A tyrosine stands out midway along a largely hydrophobic stretch of helix in the target, the Flp pilus-assembly TadG-like N-terminal domain-containing protein from Alicyclobacillus. An 81-residue minibinder lays its two helices along this surface, and both reach the tyrosine.

Target sequence: MRSLLLWMLVIFPTFTAGLWAWNGYHLITSIDQRVQQATQAAALAAVSQAQPVATYDSQGDGQITWSLDPNAASQWATTVFQQALAKANIPGLQTSPVSITVVNGGTVVAHETATYAVPGLEAPIAYLFQGKISDQITLPVTATATIS

Starting binder: SPVYLKIYDKLKETRDAVVDYSKFMEKFMEELEAESEGMSPEERAEIKRDIAIAKSVRDGTIKGLEELIEETKEKIEAENN

Computed backbone of the complex, before any changes:
């Protein structure tokens, strides 16, 4: 009975915190790389939706500009992003929807927020330490792509 | 990349939480050891063994966290150079 309390109140909470930190330390750089790659793929997918459009001035002279439909770009970028994350298959990883922002007419910025919790340790950490240790690691991720 | 800064902050948060919790652990173990003097020799021996394990886990965890914090700090400094 008394030994059980020592295990429940001292040994297990301390060991759980150590395991959580150790796993996060060793895994998070690999997770960051995979999420960066997926976000880059989304940016490239968005840029691939750019279409050349002929425009004419008041003199009738034509020129070619790049037109990007934000809905089509975002839909295709989201599809590619989700396919890349599914292939990576990282338990405990959640991401925000990827957002696409167009900059300078041929450059897009893809942004998302990745959140990782070590599977099976998030609830014990939250309960035992009552919020003094966050049960998640949050990584803001940004990638750019440009039509050359 | 902010990843090592995020790891560093998380490791410090965890280390500080464990160190703060260790004050409770020490008081609990002291009370348990004192109470064990009224128990059977077999129960006393089991309690002393478990206290030794608890102290080893506490000290090893804090040391391990401090080593990871230092390693992460070195990686941050390497990125800045």
């Amino acid at each position: 009975m008394r030994s059980l309390l020592l295990w429940m109140l001292v040994i297990f909470p301390t060991f759980t915190a150590g395991l959580w930190a150790w796993n996060g330390y060793h895994l998070i750089t690999s997770i960051d790389q995979r999420v960066q790659q997926a976000t880059q793929a989304a940016a490239l997918a968005a840029v691939s939706q750019a279409q050349p459009v002929a425009t004419y001035d008041s003199q009738g002279d034509g020129q070619i500009t790049w037109s990007l439909d934000p809905n089509a770009a975002s839909q295709w970028a989201t599809t590619v992003f989700q396919q890349a994350l599914a292939k990576a298959n990282i338990p405990g990883l959640q991401t925000s929807p990827v957002s696409i922002t167009v900059v300078n007419g041929g450059t897009v910025v893809a942004h998302e927020t990745a959140t990782y919790a070590v599977p099976g340790l998030e609830a014990p950490i939250a309960y035992l330490f009552q919020g003094k240790i966050s049960d998640q690691i949050t990584l803001p991720v940004t990638a750019t792509a440009t039509i050359s | 990349s902010p990843v090592y800064l995020k790891i560093y902050d998380k490791l410090k948060e965890t280390r500080d939480a464990v160190v703060d919790y260790s004050k409770f652990m020490e008081k609990f173990m002291e009370e348990l050891e004192a109470e064990s003097e009224g128990m059977s020799p077999e129960e006393r021996a089991e309690i002393k063994r478990d206290i030794a394990i608890a102290k080893s886990v506490r000290d090893g965890t804090i040391k391990g966290l401090e080593e990871l914090i230092e390693e992460t700090k070195e990686k941050i400094e390497a990125e800045n150079n």

Every structure and every change in binding described here is predicted by computation, and none is confirmed by measurement. Each round mutates the binder's parent sequence, meaning the best design so far, and is judged against it.

Q: In round 1, binder Val3 rests on target Ile28 and Asp32, and binder Lys6 on target Leu139. Binder Tyr21 contacts target Leu9, Pro13 and Phe129 and hydrogen-bonds to the Leu9 backbone. How does p.Val3Trp + p.Lys6Ser + p.Tyr21Phe affect binding strength?

A: Predicted binding strength decreases, and the parent stays. The variant cannot be placed reliably, so crowding by tryptophan and loss of the tyrosine hydroxyl are only possible causes.

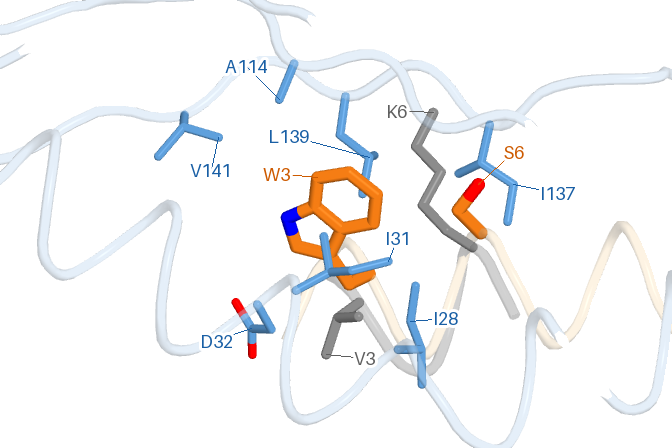
Binder p.Val3Trp + p.Lys6Ser near target Ile28, Asp32 and Leu139, with old side chains gray, new ones orange and target residues blue. Dashes in these pictures mark polar contacts in a single prediction; the discussion ignores those that don't recur across predictions.

Q: In round 2, binder Ile53 meets target Trp7, binder Ala54 meets target Leu6 and Ile11, and binder Val57 meets target Thr14 and Phe15. Rate p.Ile53Arg + p.Ala54Met + p.Val57Glu: helps, hurts, or neutral?

A: It hurts predicted binding and is dropped. Arginine only grazes target Trp7 and Ile11, methionine lies on Leu6 and Val10, and glutamate on Ile11. Charged groups probably suit this greasy patch poorly.

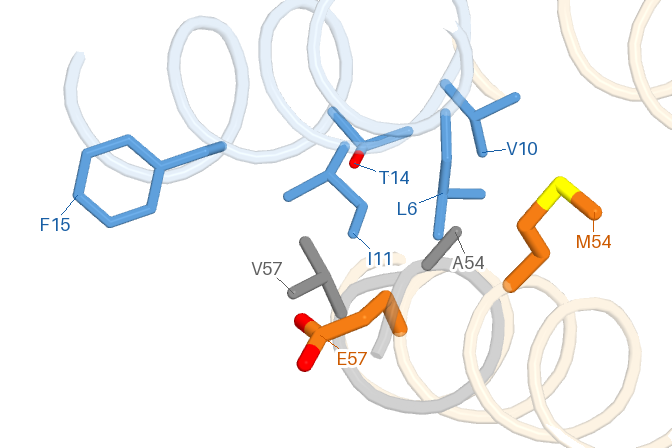
Binder p.Val57Glu + p.Ala54Met near target Leu6, Val10, Ile11 and Phe15.

Q: In round 3, binder Thr14 touches target Ala17 and Ile133, binder Val57 covers target Thr14 and Phe15, and binder Lys75 skims target Tyr25. Does the p.Thr14Ser + p.Val57Tyr + p.Lys75Ile variant hold the target more tightly?

A: Seemingly not; its predicted grip loosens sharply, and the parent stands. No dependable complex emerges. Serine may leave a gap, while tyrosine may overfill the valine's place.

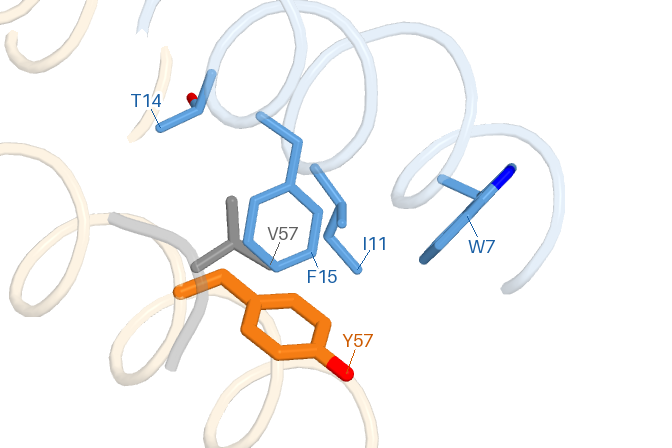
Binder p.Val57Tyr beside target Trp7, Ile11, Thr14 and Phe15.

Q: In round 4, binder Ile7 lies against target Tyr25 and Ile28, binder Tyr21 spans target Leu9, Pro13 and Phe129, and binder Thr72 brushes target Tyr25. Is p.Ile7Val + p.Tyr21Ala + p.Thr72Phe an upgrade?

A: No, a large predicted downgrade, and it is discarded. Its binding arrangement is uncertain, but trimming two interface side chains plausibly costs hydrophobic contact.

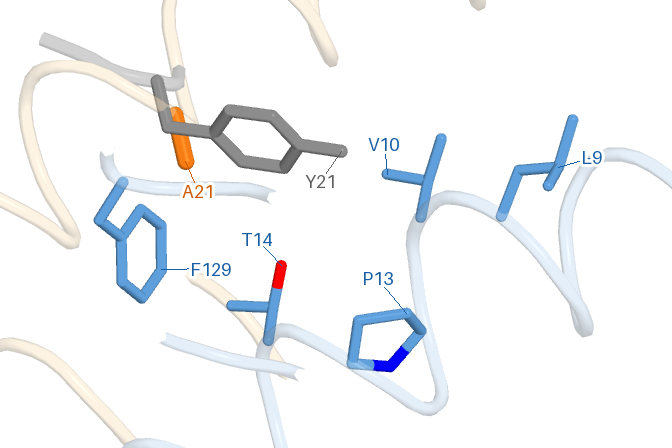
Binder p.Tyr21Ala beside target Leu9, Pro13 and Phe129.

Q: In round 5, binder Tyr21 and Thr72 have those same contacts, and binder Glu33 has no lasting partner on the target. How does p.Tyr21Val + p.Glu33Asp + p.Thr72Ala affect binding strength?

A: Predicted binding strength increases greatly, and this becomes the parent sequence. Valine gives up the backbone hydrogen bond and settles on target Phe129 and Lys132. Binder Ala17 gains both those partners, and binder Tyr4 gains target Tyr25. Smaller side chains may let the helices seat better, though no mutation can be credited alone.

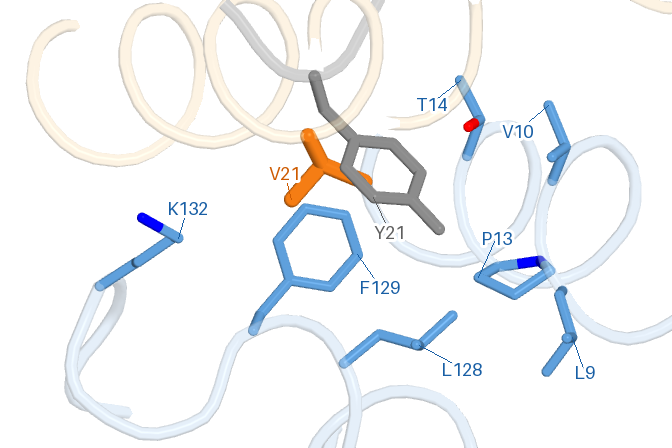
Binder p.Tyr21Val near target Leu9, Phe129 and Lys132.

Q: In round 6, binder Ser1 hydrogen-bonds to target Asp32, and binder Tyr4 covers target Tyr25 and Thr29. Binder Lys10 lies on target Trp20 and bonds to the backbone of target Ser134 and Gln136. Rate p.Ser1Tyr + p.Tyr4Arg + p.Lys10Arg: helps, hurts, or neutral?

A: It hurts predicted binding badly, so the parent remains. With no trustworthy model of the complex, disruption of these hydrogen bonds and the aromatic packing is only a guess.

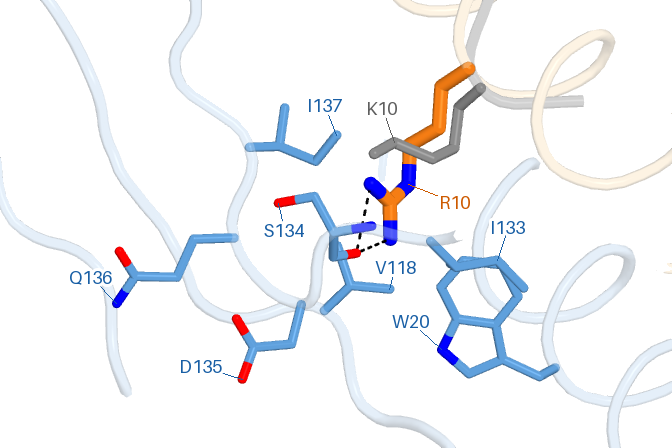
Binder p.Lys10Arg near target Trp20, Ser134 and Gln136.

Q: In round 7, binder Arg58 just reaches target Thr14, and binder Lys75 just reaches target Tyr25. Does the p.Arg58Ser + p.Lys75Met variant hold on more tightly?

A: Seemingly not; its computed grip loosens greatly, and it is set aside. Serine skims target Val10 and Thr14, and methionine finds no stable partner. Binder Tyr4, Lys6 and Ala17 lose packing against target Tyr25, Ile137 and Lys132, respectively. The local contacts do not explain so large a loss.

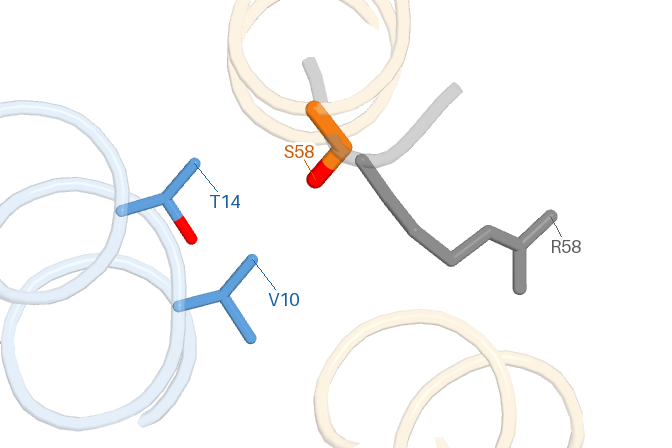
Binder p.Arg58Ser beside target Val10 and Thr14.

Q: In round 8, binder Lys6 lies across target Ile137 and Leu139, while binder Ile51 grazes target Leu6. Is p.Lys6Ile + p.Ile51Leu an upgrade?

A: Yes, a predicted upgrade, and both mutations carry forward. Isoleucine keeps target Leu139, leucine sits properly on target Leu6, and binder Lys10 picks up target Ile137. Better nonpolar fit at either end of the interface could be responsible.

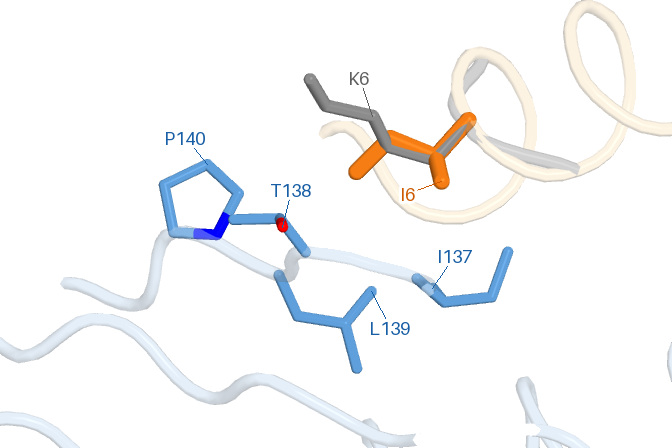
Binder p.Lys6Ile near target Ile137, Leu139 and Pro140.

Q: In round 9, binder Ser1 hydrogen-bonds to target Asp32 and Gln36, and binder Glu35 forms a salt bridge with target Arg2. Binder Lys10 touches target Trp20 and Ile137 and bonds to the Ser134 backbone. How does p.Ser1Ala + p.Lys10Arg + p.Glu35Asp affect binding strength?

A: Predicted binding strength decreases steeply, and the parent is kept. Aspartate preserves the salt bridge and arginine the packing, but the hydrogen bonds from binder positions 1 and 10 vanish, which is the likely cost.

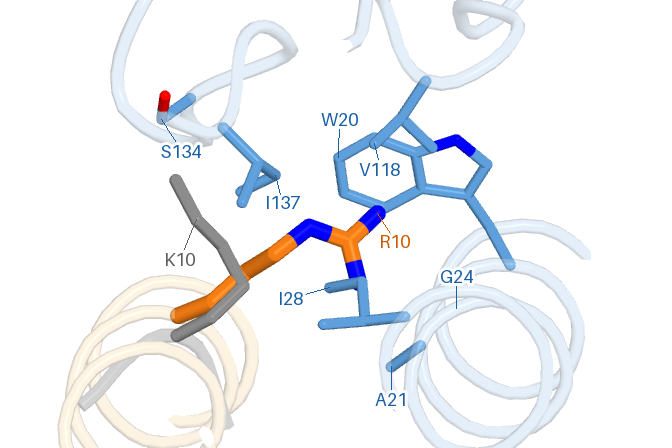
Binder p.Lys10Arg near target Trp20, Ser134 and Ile137.

Q: In round 10, binder Val18 touches target Phe129, binder Val21 touches target Phe129 and Lys132, and binder Met29 brushes target Leu6 and Val10. Rate p.Val18His + p.Val21Tyr + p.Met29Trp: helps, hurts, or neutral?

A: It hurts heavily in the prediction and is rejected. The variant finds no convincing placement, perhaps because three larger rings crowd one helix face.

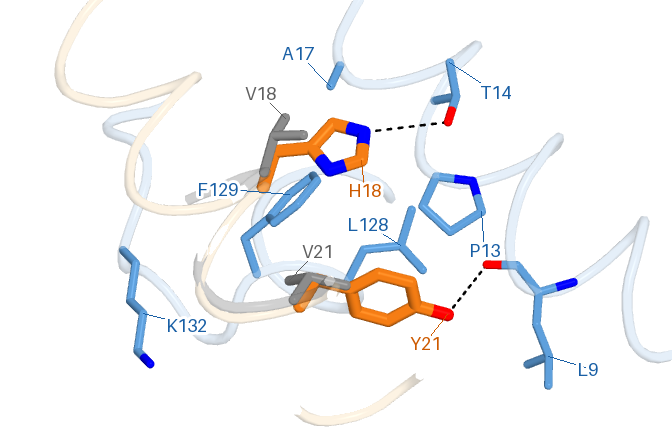
Binder p.Val21Tyr + p.Val18His near target Pro13, Phe129 and Lys132.

Q: In round 11, binder Ile6 rests on target Leu139, and binder Val21 on target Phe129 and Lys132. Does the p.Ile6Leu + p.Val21Tyr variant hold on more tightly?

A: Seemingly not; its modelled grip is much looser, and the parent stays. Leucine keeps target Leu139, and tyrosine recovers its original contacts, including the backbone bond to target Leu9. However, binder Pro2 loses target Pro140, and binder Leu11 loses target Tyr25, suggesting a less favorable seating of the first helix.

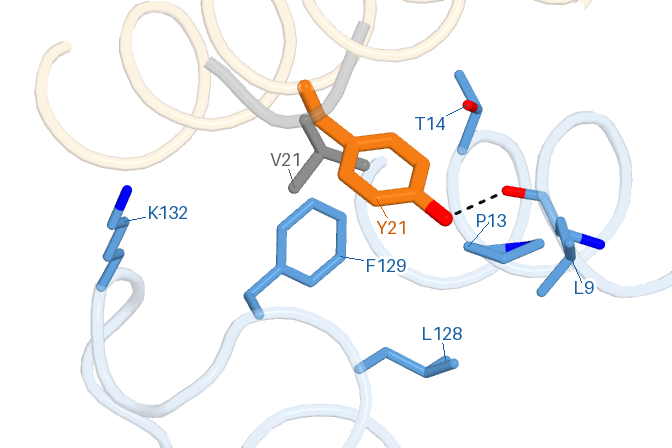
Binder p.Val21Tyr near target Leu9, Pro13, Phe129 and Lys132.

Q: In round 12, binder Ile7 meets target Tyr25 and Ile28, binder Thr14 meets target Ile133, and binder Val21 meets target Phe129 and Lys132. Is p.Ile7Leu + p.Thr14Ile + p.Val21Tyr an upgrade?

A: Yes, a predicted upgrade, and all three enter the parent sequence. Leucine keeps the same partners, while isoleucine reaches target Trp20, Ala21, Phe129 and Ile133. Tyrosine bonds to the target Leu9 backbone and leans on Leu128. Filling a hydrophobic hollow with isoleucine plausibly helps, although its effect is not isolated. The tyrosine also appears in two rejected variants, so its value may depend on its neighbors.

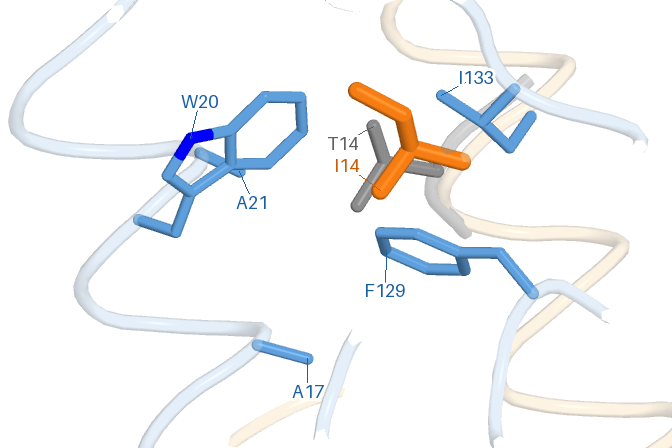
Binder p.Thr14Ile among target Trp20, Ala21, Phe129 and Ile133.

Q: In round 13, binder Glu13 skims target Ile133, while binder Asp50 hydrogen-bonds to target Ser3 and Trp7 and lies against the latter. How does p.Glu13Asp + p.Asp50Arg affect binding strength?

A: Predicted binding strength decreases sharply, and neither mutation is kept. The new aspartate touches target Lys132. Arginine retains a bond to target Ser3 and reaches Leu4 but abandons Trp7, probably because it cannot accept a hydrogen bond from the indole. Binder Ile14 also loses target Phe129.

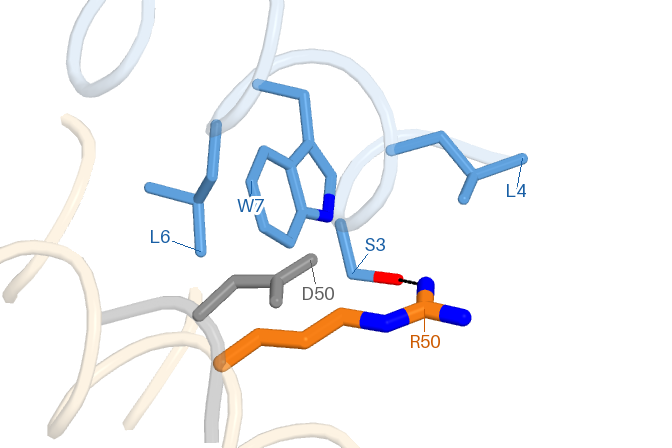
Binder p.Asp50Arg beside target Ser3, Leu4 and Trp7.

Q: In round 14, binder Ser1 bonds to target Asp32, binder Ala54 sits on target Leu6 and Ile11, and binder Val57 on target Thr14 and Phe15. Rate p.Ser1Thr + p.Ala54Val + p.Val57Ile: helps, hurts, or neutral?

A: It hurts predicted binding greatly, leaving the parent in place. Threonine adds bonds to target Gln36 and the Pro140 backbone, and valine adds target Val10, but isoleucine trades target Thr14 and Phe15 for Ile11. Binder Pro2, Val3 and Ile14 each lose packing. Extra bulk on the second helix may shift the binder enough to outweigh the gains.

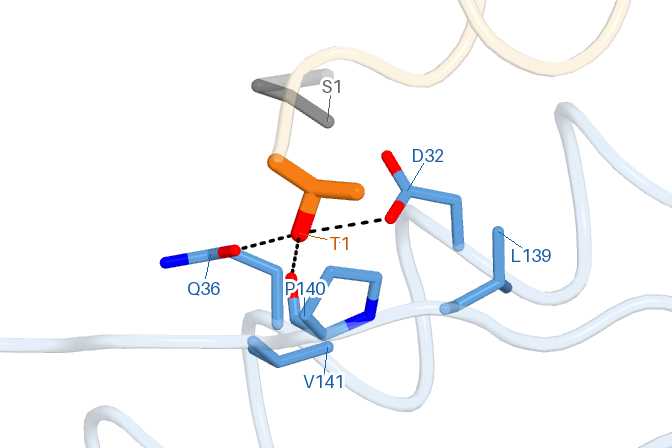
Binder p.Ser1Thr near target Asp32, Gln36 and Pro140.

Q: In round 15, binder Ile6 lightly brushes target Ile137 through Pro140, and binder Lys55 has no regular target contact. Does the p.Ile6Lys + p.Lys55Tyr variant hold on more tightly?

A: Seemingly not; its predicted grip loosens, and it is dropped. Lysine lies on target Ile137 and Leu139, while tyrosine stays unengaged. Binder Lys10 loses target Ile137, and binder Phe28 loses target Leu5. The two lysines may compete for one spot, consistent with round 8.

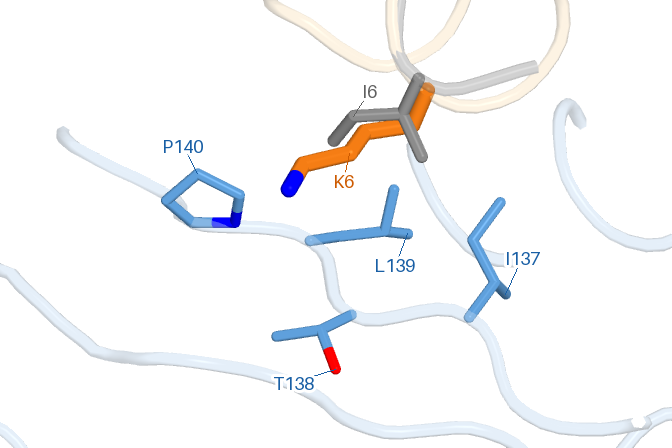
Binder p.Ile6Lys beside target Ile137 and Leu139.

Q: In round 16, binder Val3 contacts target Asp32 and Leu139, and binder Leu32 contacts target Arg2 and Leu6. Binder Val18 grazes target Thr14, Ala17, Leu128 and Phe129. Is p.Val3Phe + p.Val18Trp + p.Leu32Gln an upgrade?

A: No, a severe predicted downgrade, and the parent stands. The new contacts cannot be assigned reliably. The rings may be too big, and glutamine may be too polar to replace leucine.

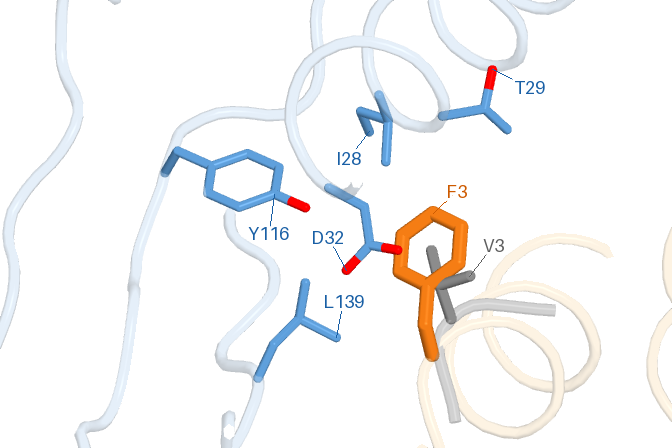
Binder p.Val3Phe near target Ile28, Asp32 and Leu139.

Q: In round 17, binder Pro2 rests on target Pro140, and binder Phe28 on target Leu5, Leu6 and Val10. How does p.Pro2Val + p.Phe28Leu affect binding strength?

A: Predicted binding strength is essentially unaffected, and the parent is retained. Valine keeps target Pro140, while leucine merely skims target Leu9. The contacts do not explain why the lost packing costs so little.

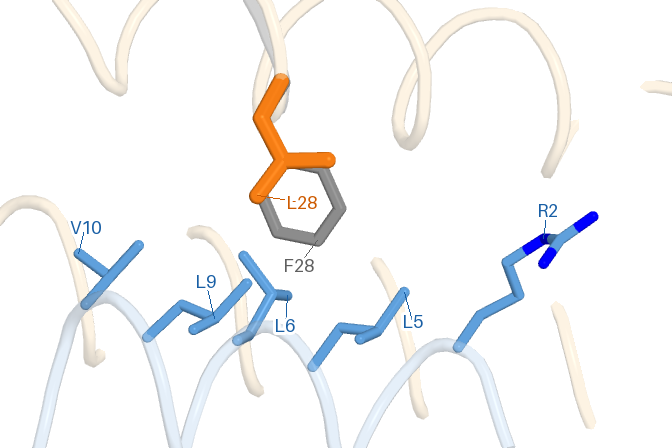
Binder p.Phe28Leu near target Leu5, Leu6, Leu9 and Val10.

The best design overall comes from round 12 and is predicted to bind far better than the start. It carries p.Lys6Ile + p.Ile7Leu + p.Thr14Ile + p.Glu33Asp + p.Ile51Leu + p.Thr72Ala, with position 21 back at tyrosine.

Final binder: SPVYLILYDKLKEIRDAVVDYSKFMEKFMEELDAESEGMSPEERAEIKRDLAIAKSVRDGTIKGLEELIEEAKEKIEAENN

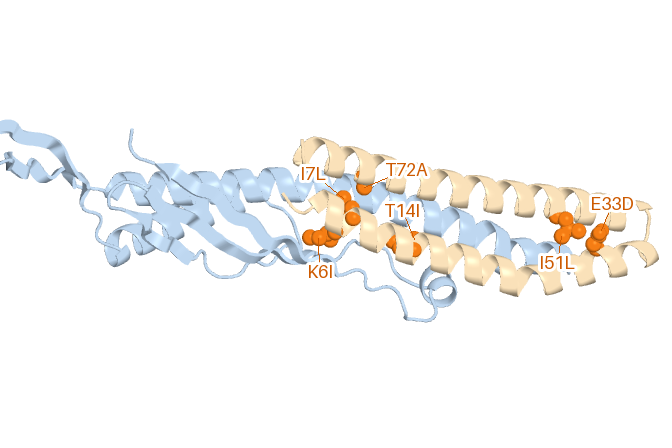
The final complex, with the target pale blue, the binder pale orange and side chains that differ from the start as orange spheres.

The predictions favor a long hydrophobic face of closely fitting side chains. On the binder's first helix, Tyr4, Leu7 and Leu11 gather around target Tyr25, and binder Ile14 fits among target Trp20, Ala21, Phe129 and Ile133. Isoleucine appears preferred at binder position 6, while position 21 takes valine or tyrosine according to context. On the second helix, binder Leu51, a small Ala54 and a compact Val57 follow target Leu6, Ile11, Thr14 and Phe15.

The favored design also keeps polar anchors: binder Ser1 to target Asp32, binder Lys10 to the target Ser134 backbone, binder Glu35 to target Arg2, binder Asp50 to target Ser3 and Trp7, and binder Glu71 to target Tyr25. Because mutations come in groups, the cautions are inferences, but the predictions lean against rings at binder positions 3 and 18, added bulk or charge at 53, 54 and 57, arginine at 10 or 50, and replacing Arg58 and Lys75 together.